Nanobody design against bacterial Cas2

Target, the CRISPR-associated protein Cas2: MALFFIDYDLRNQRSYQPLYDELARFNARRVLESVWCFERINTNAAALRNHFKRFIDHDDGLCVTQVVDWATRNANEEPH

Starting binder, a 125-residue nanobody (VHH): QVQLQESGGGLVQAGGSLRLSCAASGHTSGLASYGWFRQAPGKEREFVGAIRLFSGSLSYADSVKDRFTISRDNAKNTVYLEMNNLKPEDTAVYYCAADYDPHPDTTTTSGYYYWGQGTQVTVSS

Predicted starting complex, target first:
């Protein structure tokens, strides 16, 4: 079980509900306004980036990181 | 999926107070905004007030400003509407709404994806 962070820049005026639905399906926790985290097995950051890009626009930003250590201050939710 | 359930409605005399609750369940992690709306008989659903959770920003319709207060209990995934100095004109079904967008147009129904079933508030003179 590995911990992943996913960060995005949503740059268009549209509904991003499909992105939020997919994050919910991953049982993701929202750490900051544009930062979520979740645990997965048998995957990597590149595969997750390729998966999640389907739910955003081509000019939106997306960054997936596998995390080995973290620290937060005033986070909405803790990564644990 | 998120489910919203309002509670706390009822019959109250003018000048009285009520506290409405909106409890969220399901995939509630990351909900970023809540709104309260109301619909009186023969009228359209109208904005009452909203909270943006990340900024803490509060907004209210002019008709309820200084009488209604929105607060939240993040640990219980619950948002409250404290209604004071109630008037017969406040009689309506009150709806809770929520969304993952941290910066929606909070004053319109289109700003919210999830909706509760409503709770009736009746203010007698």
């Amino acid at each position: 079980m590995a911990l992943f962070f996913i960060d995005y820049d949503l740059r268009n005026q549209r509904s991003y509900q499909p992105l939020y639905d997919e994050l919910a399906r991953f049982n993701a926790r929202r750490v900051l306004e544009s930062v979520w985290c979740f645990e997965r097995i048998n995957t990597n950051a590149a595969a997750l980036r390729n998966h999640f890009k389907r739910f955003i626009d081509h000019d939106d930003g997306l960054c997936v990181t596998q995390v080995v250590d973290w620290a937060t201050r005033n986070a909405n939710e803790e990564p644990h | 999926q998120v489910q919203l359930q309002e509670s706390g409605g009822g019959l109250v005399q003018a000048g009285g107070s009520l506290r409405l609750s909106c409890a969220a369940s399901g995939h509630t992690s990351g909900l970023a905004s809540y709104g309260w709306f109301r619909q009186a008989p023969g009228k359209e659903r109208e904005f009452v007030g909203a909270i943006r959770l990340f900024s803490g920003s509060l907004s209210y319709a002019d008709s309820v400003k200084d009488r209604f207060t929105i607060s939240r209990d993040n640990a219980k995934n619950t948002v409250y509407l404290e209604m004071n100095n109630l008037k017969p004109e406040d009689t309506a079904v009150y709806y809770c709404a929520a969304d993952y967008d941290p910066h929606p147009d909070t004053t319109t129904t289109s700003g919210y994806y999830y909706w509760g079933q409503g709770t009736q508030v009746t203010v007698s003179s």

The site spanned the target's helical residues Q17, Y20 and A24, strand residues R30, L32 and W36, and loop residues E33, N76 and E77. The binder met it with all three CDR loops. Numbering is sequential along each chain, not by an antibody scheme. All structures and outcomes here are computed predictions, with no experimental check.

Each step edited the best design so far, initially the starting binder, and was compared with it. Edits always refer to the binder, and were carried forward only where stated.

Step 1 made G30S in CDR1 and D99P in CDR3. G30 had hydrogen-bonded through its backbone to target R30, while D99 only grazed target Q17. Predicted binding was greatly reduced, and the complex could not be modelled reliably. Proline restricts the backbone and may have distorted CDR3, or serine may have fitted poorly against the target strand.

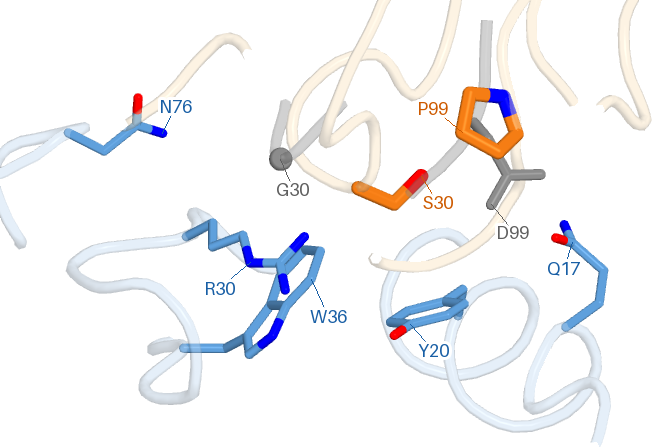
G30S and D99P overlaid on the earlier pose near target Q17 and R30, with old side chains gray, new ones orange and target residues blue. Only one of the repeated predictions is pictured each time, with dashes for its possible hydrogen bonds; some don't hold up in repeat predictions, and the text doesn't count them.

Step 2 combined H27Y in CDR1 with Y113H in CDR3. H27 had rested on target A24, and Y113 on target Q17. Predicted binding improved, and both edits were kept. Y27 still covered target A24, reached target N27 and hydrogen-bonded to the backbone of target A28. H113 added a hydrogen bond to its packing on target Q17. Either polar contact may have helped, outweighing the loss of binder Y100's packing on target W36.

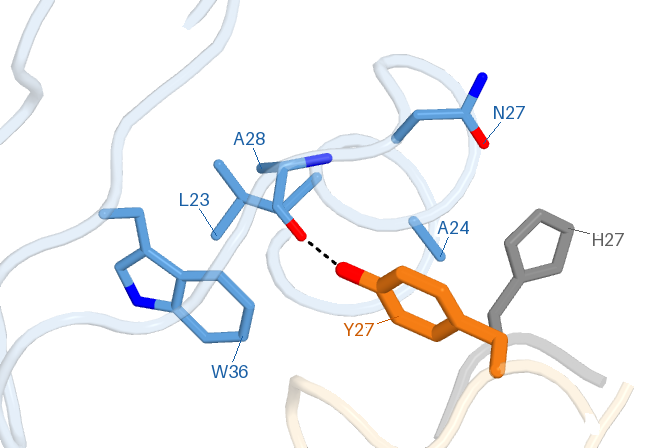
H27Y beside target A24, N27 and A28.

Step 3 tried L58T in CDR2, where leucine had no lasting target contact, and D101Q in CDR3, where aspartate brushed target Y20. Predicted binding was essentially unchanged. T58 stayed clear of the target, but the longer Q101 hydrogen-bonded to the backbone of target R14 and Y16 and packed on target Y16 and Y20. Losses elsewhere perhaps offset this: binder Y27 left target N27, and binder S29 and H103 lost their bonds to target R30 and E33, respectively.

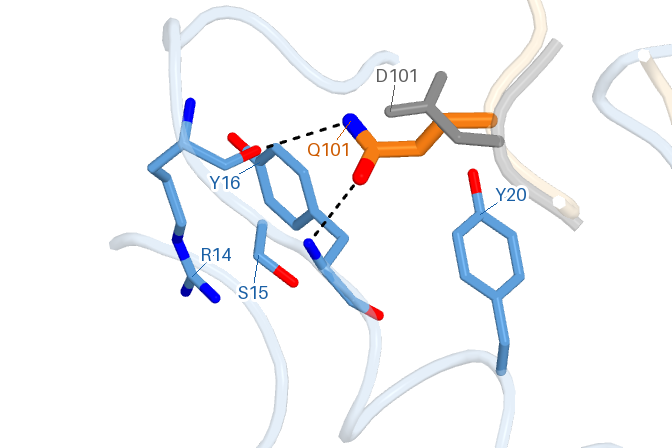
D101Q beside target R14, Y16 and Y20.

Step 4 introduced S29R in CDR1 and F54P in CDR2. S29 had hydrogen-bonded to target E77 and the backbone of target R30, and F54 had lain across target R30, L32, E33 and N76. The pair greatly reduced predicted binding, leaving no dependable pose. Arginine may have been too bulky for serine's place, and proline could hardly cover the same surface as a phenyl ring.

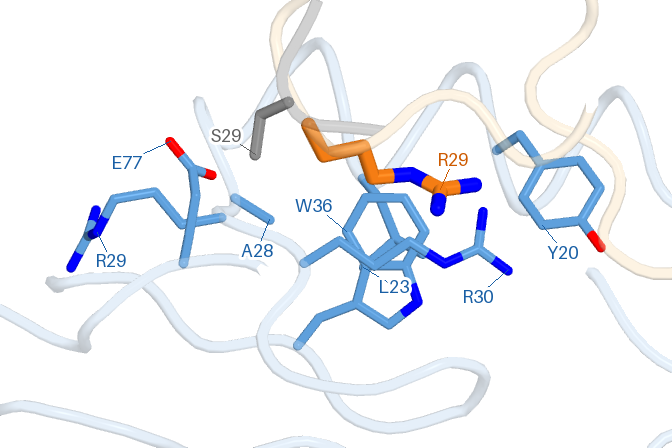
S29R overlaid on the earlier pose near target R30 and E77.

Step 5 paired Y27H with D101E. Y27 had contacted target A24, N27 and A28, while D101 lay at the edge of target Y20. Predicted binding was reduced. H27 kept the contacts with target A24 and A28, E101 packed on and hydrogen-bonded to target Y20, and binder Y100 regained target W36. However, binder F54 left target L32, and binder P102 and H103 lost packing and a hydrogen bond, respectively, at target E33, which may have cost more.

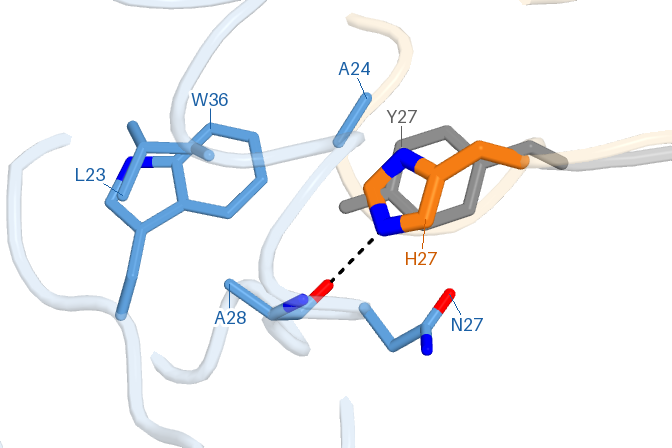
Y27H beside target A24, N27 and A28.

Step 6 made F54I and, in CDR3, Y100I. F54 had covered the patch around target L32, while Y100 packed on target Y20 and made a backbone hydrogen bond to target R30. Predicted binding fell sharply, and the binder's placement became uncertain. Isoleucine is hydrophobic but branched, so it may have been a poor substitute for a flat ring at either position.

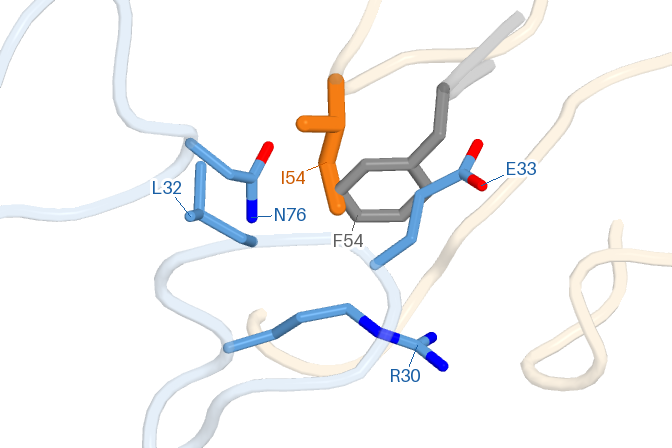
F54I beside target R30, L32, E33 and N76.

Step 7 tested F54Q with P102F in CDR3. Both original residues had packed on target E33, with F54 also covering its neighbors. Predicted binding was greatly reduced, with no trustworthy model of the complex. Glutamine removed a nonpolar face, while replacing proline added bulk and may have loosened CDR3.

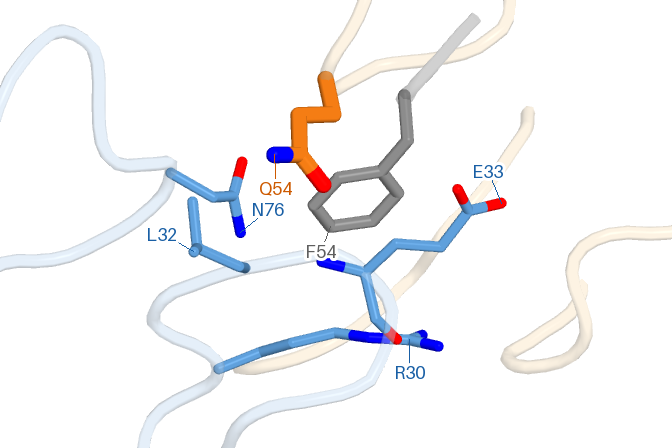
F54Q beside target R30, L32, E33 and N76.

Step 8 brought in A32L in CDR1 and D99Y. The old side chains had only skimmed target R30 and Q17, respectively. A large reduction in predicted binding followed, and no clear pose emerged. Such light contacts did not explain it, though the larger side chains may have crowded the binder's loops.

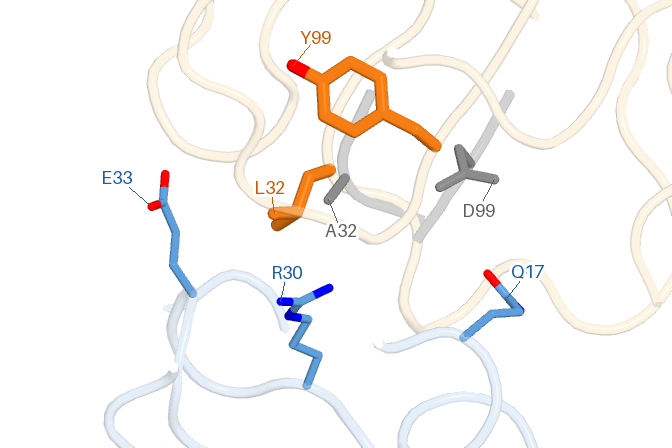
A32L and D99Y near target Q17, R30 and E33.

Step 9 made D101G and Y114H, both in CDR3. In the best design so far, D101 was only marginally in contact with target Y20, and Y114 with target Q17. The edits reduced predicted binding. Both new residues remained peripheral, but binder P102 lost its packing on target E33 and binder H103 its hydrogen bond there. Glycine's flexibility may have unsettled that part of the loop.

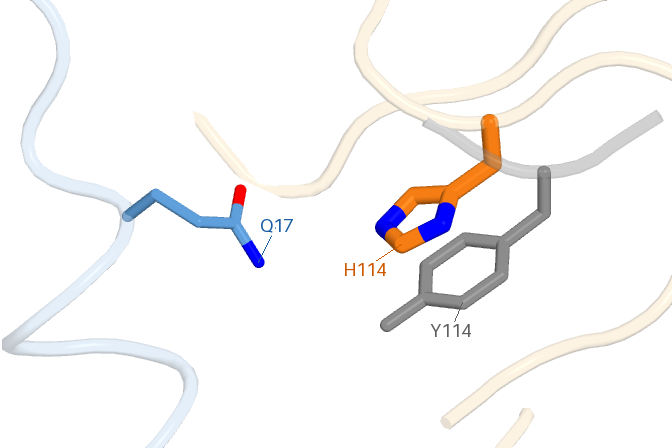
Y114H beside target Q17.

Step 10 combined Y27N with F54I, replacing the ring at target A24, N27 and A28 and the ring on the target L32 patch. Predicted binding dropped steeply. Binder N27 touched only target A24, and I54 held target R30 and E33 but missed target L32 and N76. Binder S29 also lost its bond to target R30. The smaller side chains apparently covered too little of the site.

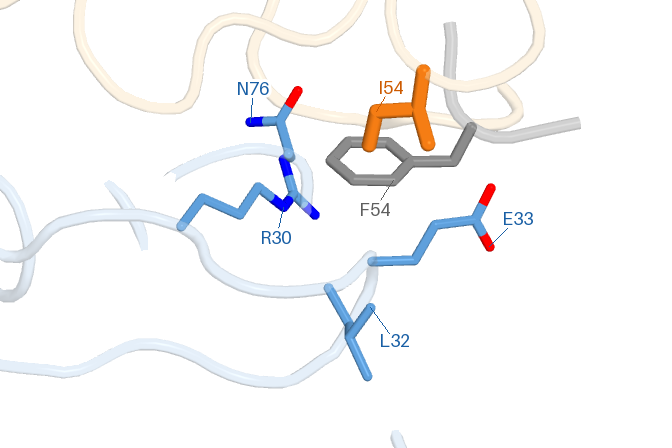
F54I beside target R30, L32, E33 and N76.

Step 11 made G30A and L31V in CDR1. G30 had supplied a backbone hydrogen bond to target R30, while L31 had no consistent target contact. Predicted binding was improved, and this became the best design so far. A30 preserved the bond and packed on target W36, although binder Y27 left target N27. The added methyl plausibly filled a small gap beside the tryptophan. V31 remained off the target but may have contributed through loop shape.

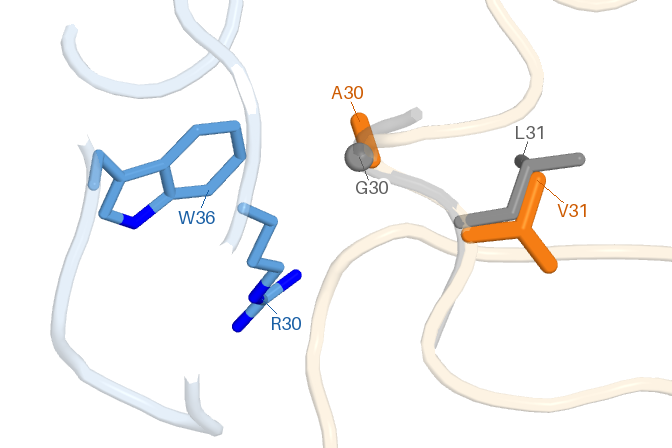
G30A and L31V near target R30 and W36.

Step 12 introduced Y27R, F54R and Y100R. These rings had packed on target A24, the target L32 patch and target Y20, respectively. Predicted binding was greatly reduced, and the binder had no well-defined position. Flexible, charged side chains probably suited these surfaces poorly, particularly near the positive target R30.

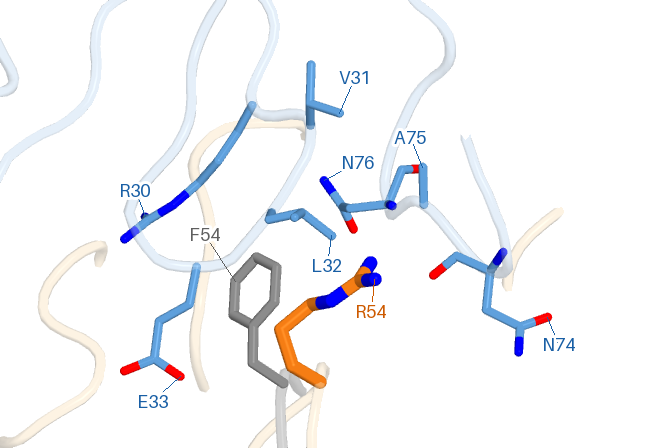
F54R overlaid on the earlier pose near target R30, L32, E33 and N76.

Step 13 paired A32D with Y100E. A32 had grazed target R30, and Y100 had contacted target Y20 and R30. The result was a large reduction in predicted binding. E100 kept those contacts and hydrogen-bonded to target Q17, but D32 placed a negative charge near target E33. Binder S29, H103 and Y114 lost bonds to target R30, E33 and Q17, respectively, while binder D101 gained packing on target Y20. Repulsion and the missing ring were both plausible causes.

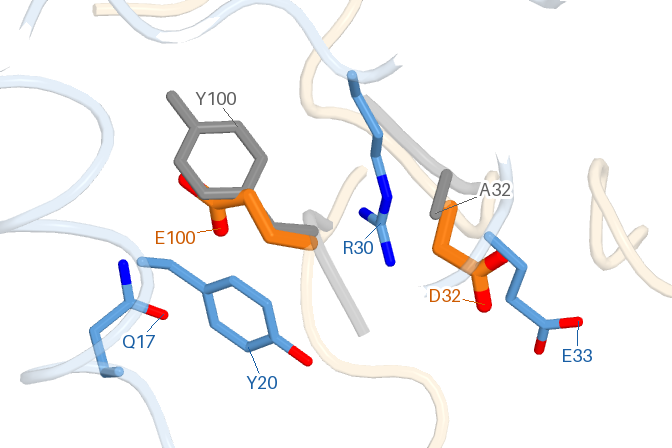
Y100E and A32D near target Q17, Y20, R30 and E33.

Step 14 tried F54G and Y114L. F54 had sat on the target L32 patch, and Y114 by then hydrogen-bonded to target Q17. Predicted binding declined sharply, without a credible pose. Glycine offered no side chain for packing and leucine no hydroxyl for bonding, and either loss could have mattered.

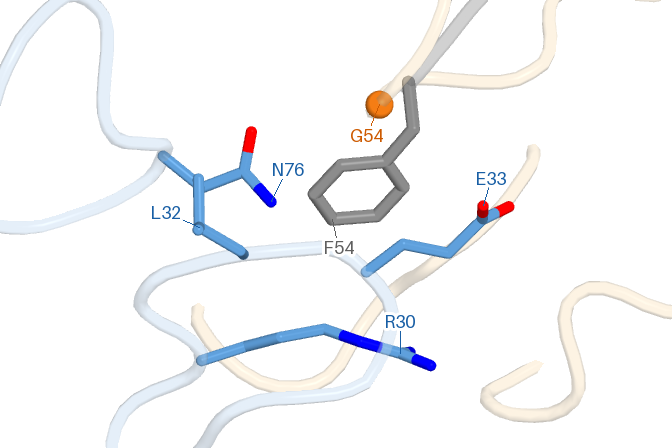
F54G beside target R30, L32, E33 and N76.

Step 15 combined S33T in CDR1 with D101Q and H103Y in CDR3. S33 had no persistent target contact, D101 brushed target Y20, and H103 hydrogen-bonded to target E33. Predicted binding improved, and all three edits were carried forward. Q101 again bonded to the backbone of target R14 and Y16 and packed on target Y16 and Y20. T33 stayed off the target, Y103 only skimmed target R14 and S15, and binder S29 lost its bond to target R30. Glutamine's amide, which can donate hydrogen bonds where aspartate cannot, was the most visible gain, but step 3 suggested that its value depended on the accompanying residues.

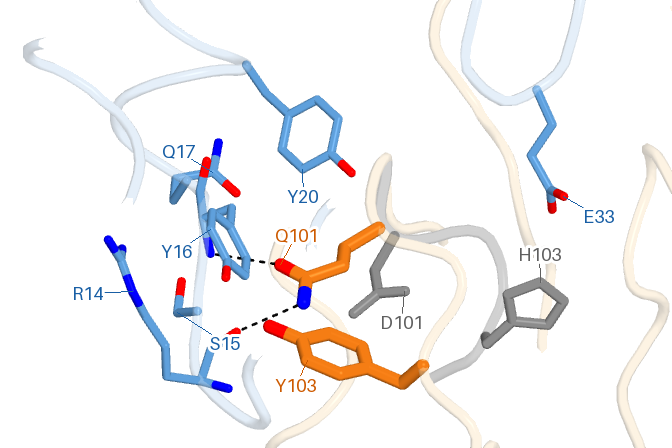
D101Q and H103Y near target R14, Y16, Y20 and E33.

Step 16 made F54L and D99N. F54 had spanned target R30, L32, E33 and N76, while D99 lightly touched target Q17. Predicted binding was much reduced. L54 no longer packed on target R30, N99 made no lasting contact, and binder S29 lost its bond to target E77. Leucine may have lacked the ring's breadth, or D99 may have supported the loop's shape.

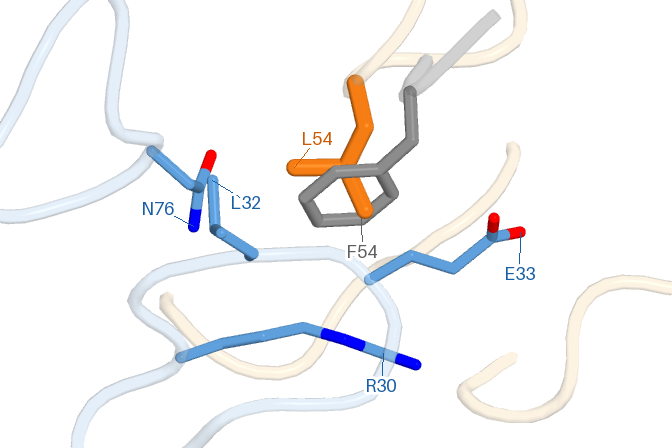
F54L beside target R30, L32, E33 and N76.

Step 17 applied Y27H and Q101D, restoring two starting residues. Y27 had contacted target A24 and A28, and Q101 target R14, Y16 and Y20. The reversions reduced predicted binding. H27 kept only target A24, and D101 merely grazed target Y20. Binder Y103 gained packing and a hydrogen bond at target E33, which apparently did not make up for the lost bonds to the target backbone.

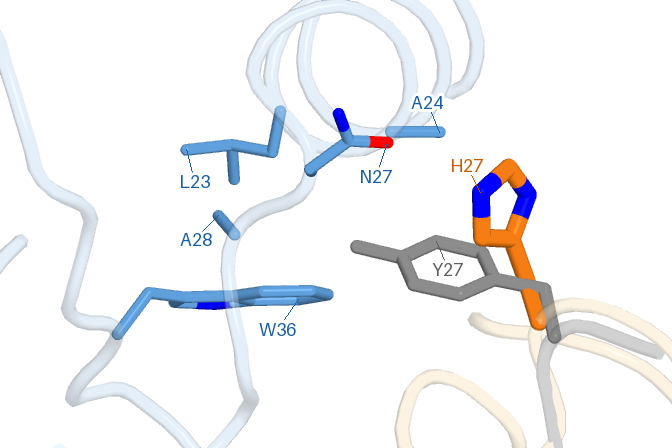
Y27H beside target A24 and A28.

Step 18 tested S29D with P104L in CDR3. S29 had hydrogen-bonded to target E77 and, through its backbone, to target N76, while P104 brushed target Q13. Predicted binding was greatly reduced. D29 kept the backbone bond but pressed its negative charge against target E77, and L104 only grazed target Q13 and R14. Repulsion in place of a hydrogen bond was the likeliest cause, though losing proline's rigidity may have added to it.

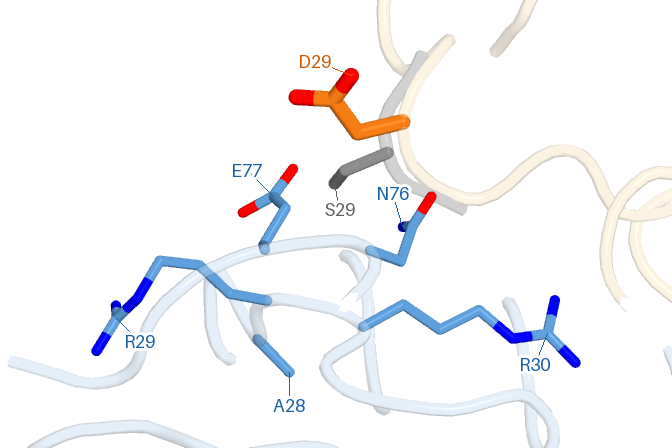
S29D beside target N76 and E77.

Step 19 paired F54H with Y100L. F54 had covered the target L32 patch, and Y100 had contacted target Y20 and R30. Predicted binding fell a long way. H54 hydrogen-bonded to target N76 and kept its packing except on target R30. L100 retained the tyrosine's contacts, but binder H113 lost its bond to target Q17. The smaller replacements may have fitted less snugly despite touching similar residues.

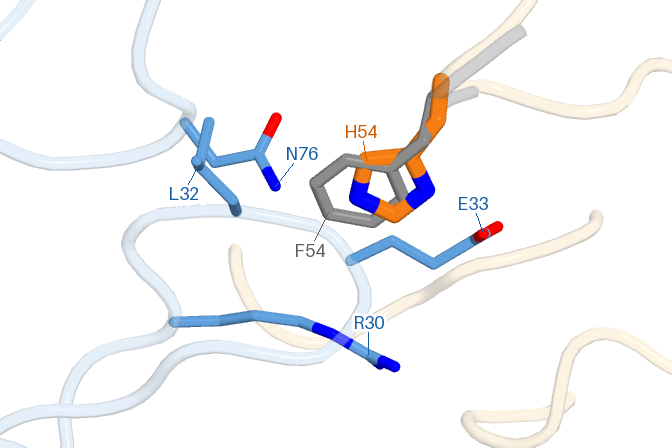
F54H beside target R30, L32, E33 and N76.

The best design overall came from step 15 and carried H27Y, G30A, L31V, S33T, D101Q, H103Y and Y113H. Its predicted binding was greatly improved over the start, and its interface was modelled with confidence.

Final binder: QVQLQESGGGLVQAGGSLRLSCAASGYTSAVATYGWFRQAPGKEREFVGAIRLFSGSLSYADSVKDRFTISRDNAKNTVYLEMNNLKPEDTAVYYCAADYQPYPDTTTTSGYHYWGQGTQVTVSS

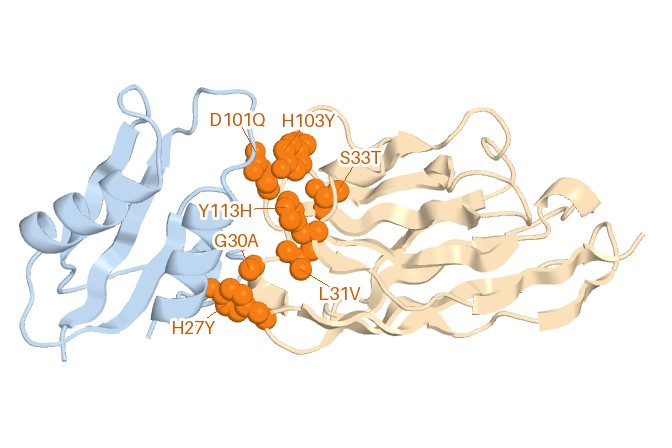
The whole final complex, with the target pale blue, the binder pale orange and side chains that differ from the start as orange spheres.

The predictions favored aromatic packing combined with hydrogen bonds to the target backbone, although edits always came in groups and no single one was isolated. In CDR1, they favored tyrosine at 27 against target A24 and A28, a small neutral hydrogen-bonding serine at 29 beside target E77, and alanine at 30 against target R30 and W36. In CDR2, they favored phenylalanine at 54 across target R30, L32, E33 and N76. In CDR3, they favored tyrosine at 100 on target Y20, glutamine at 101 reaching the backbone of target R14 and Y16, proline at 102 on target E33, and hydrogen-bonding rings at 113 and 114 beside target Q17.

The predictions argued against acidic side chains at binder positions 29 and 32, near target E77 and E33, and against added bulk at 32. Every variant that replaced binder F54, Y100 or D99 had greatly reduced predicted binding, so those residues were best left alone, even though D99 hardly reached the target.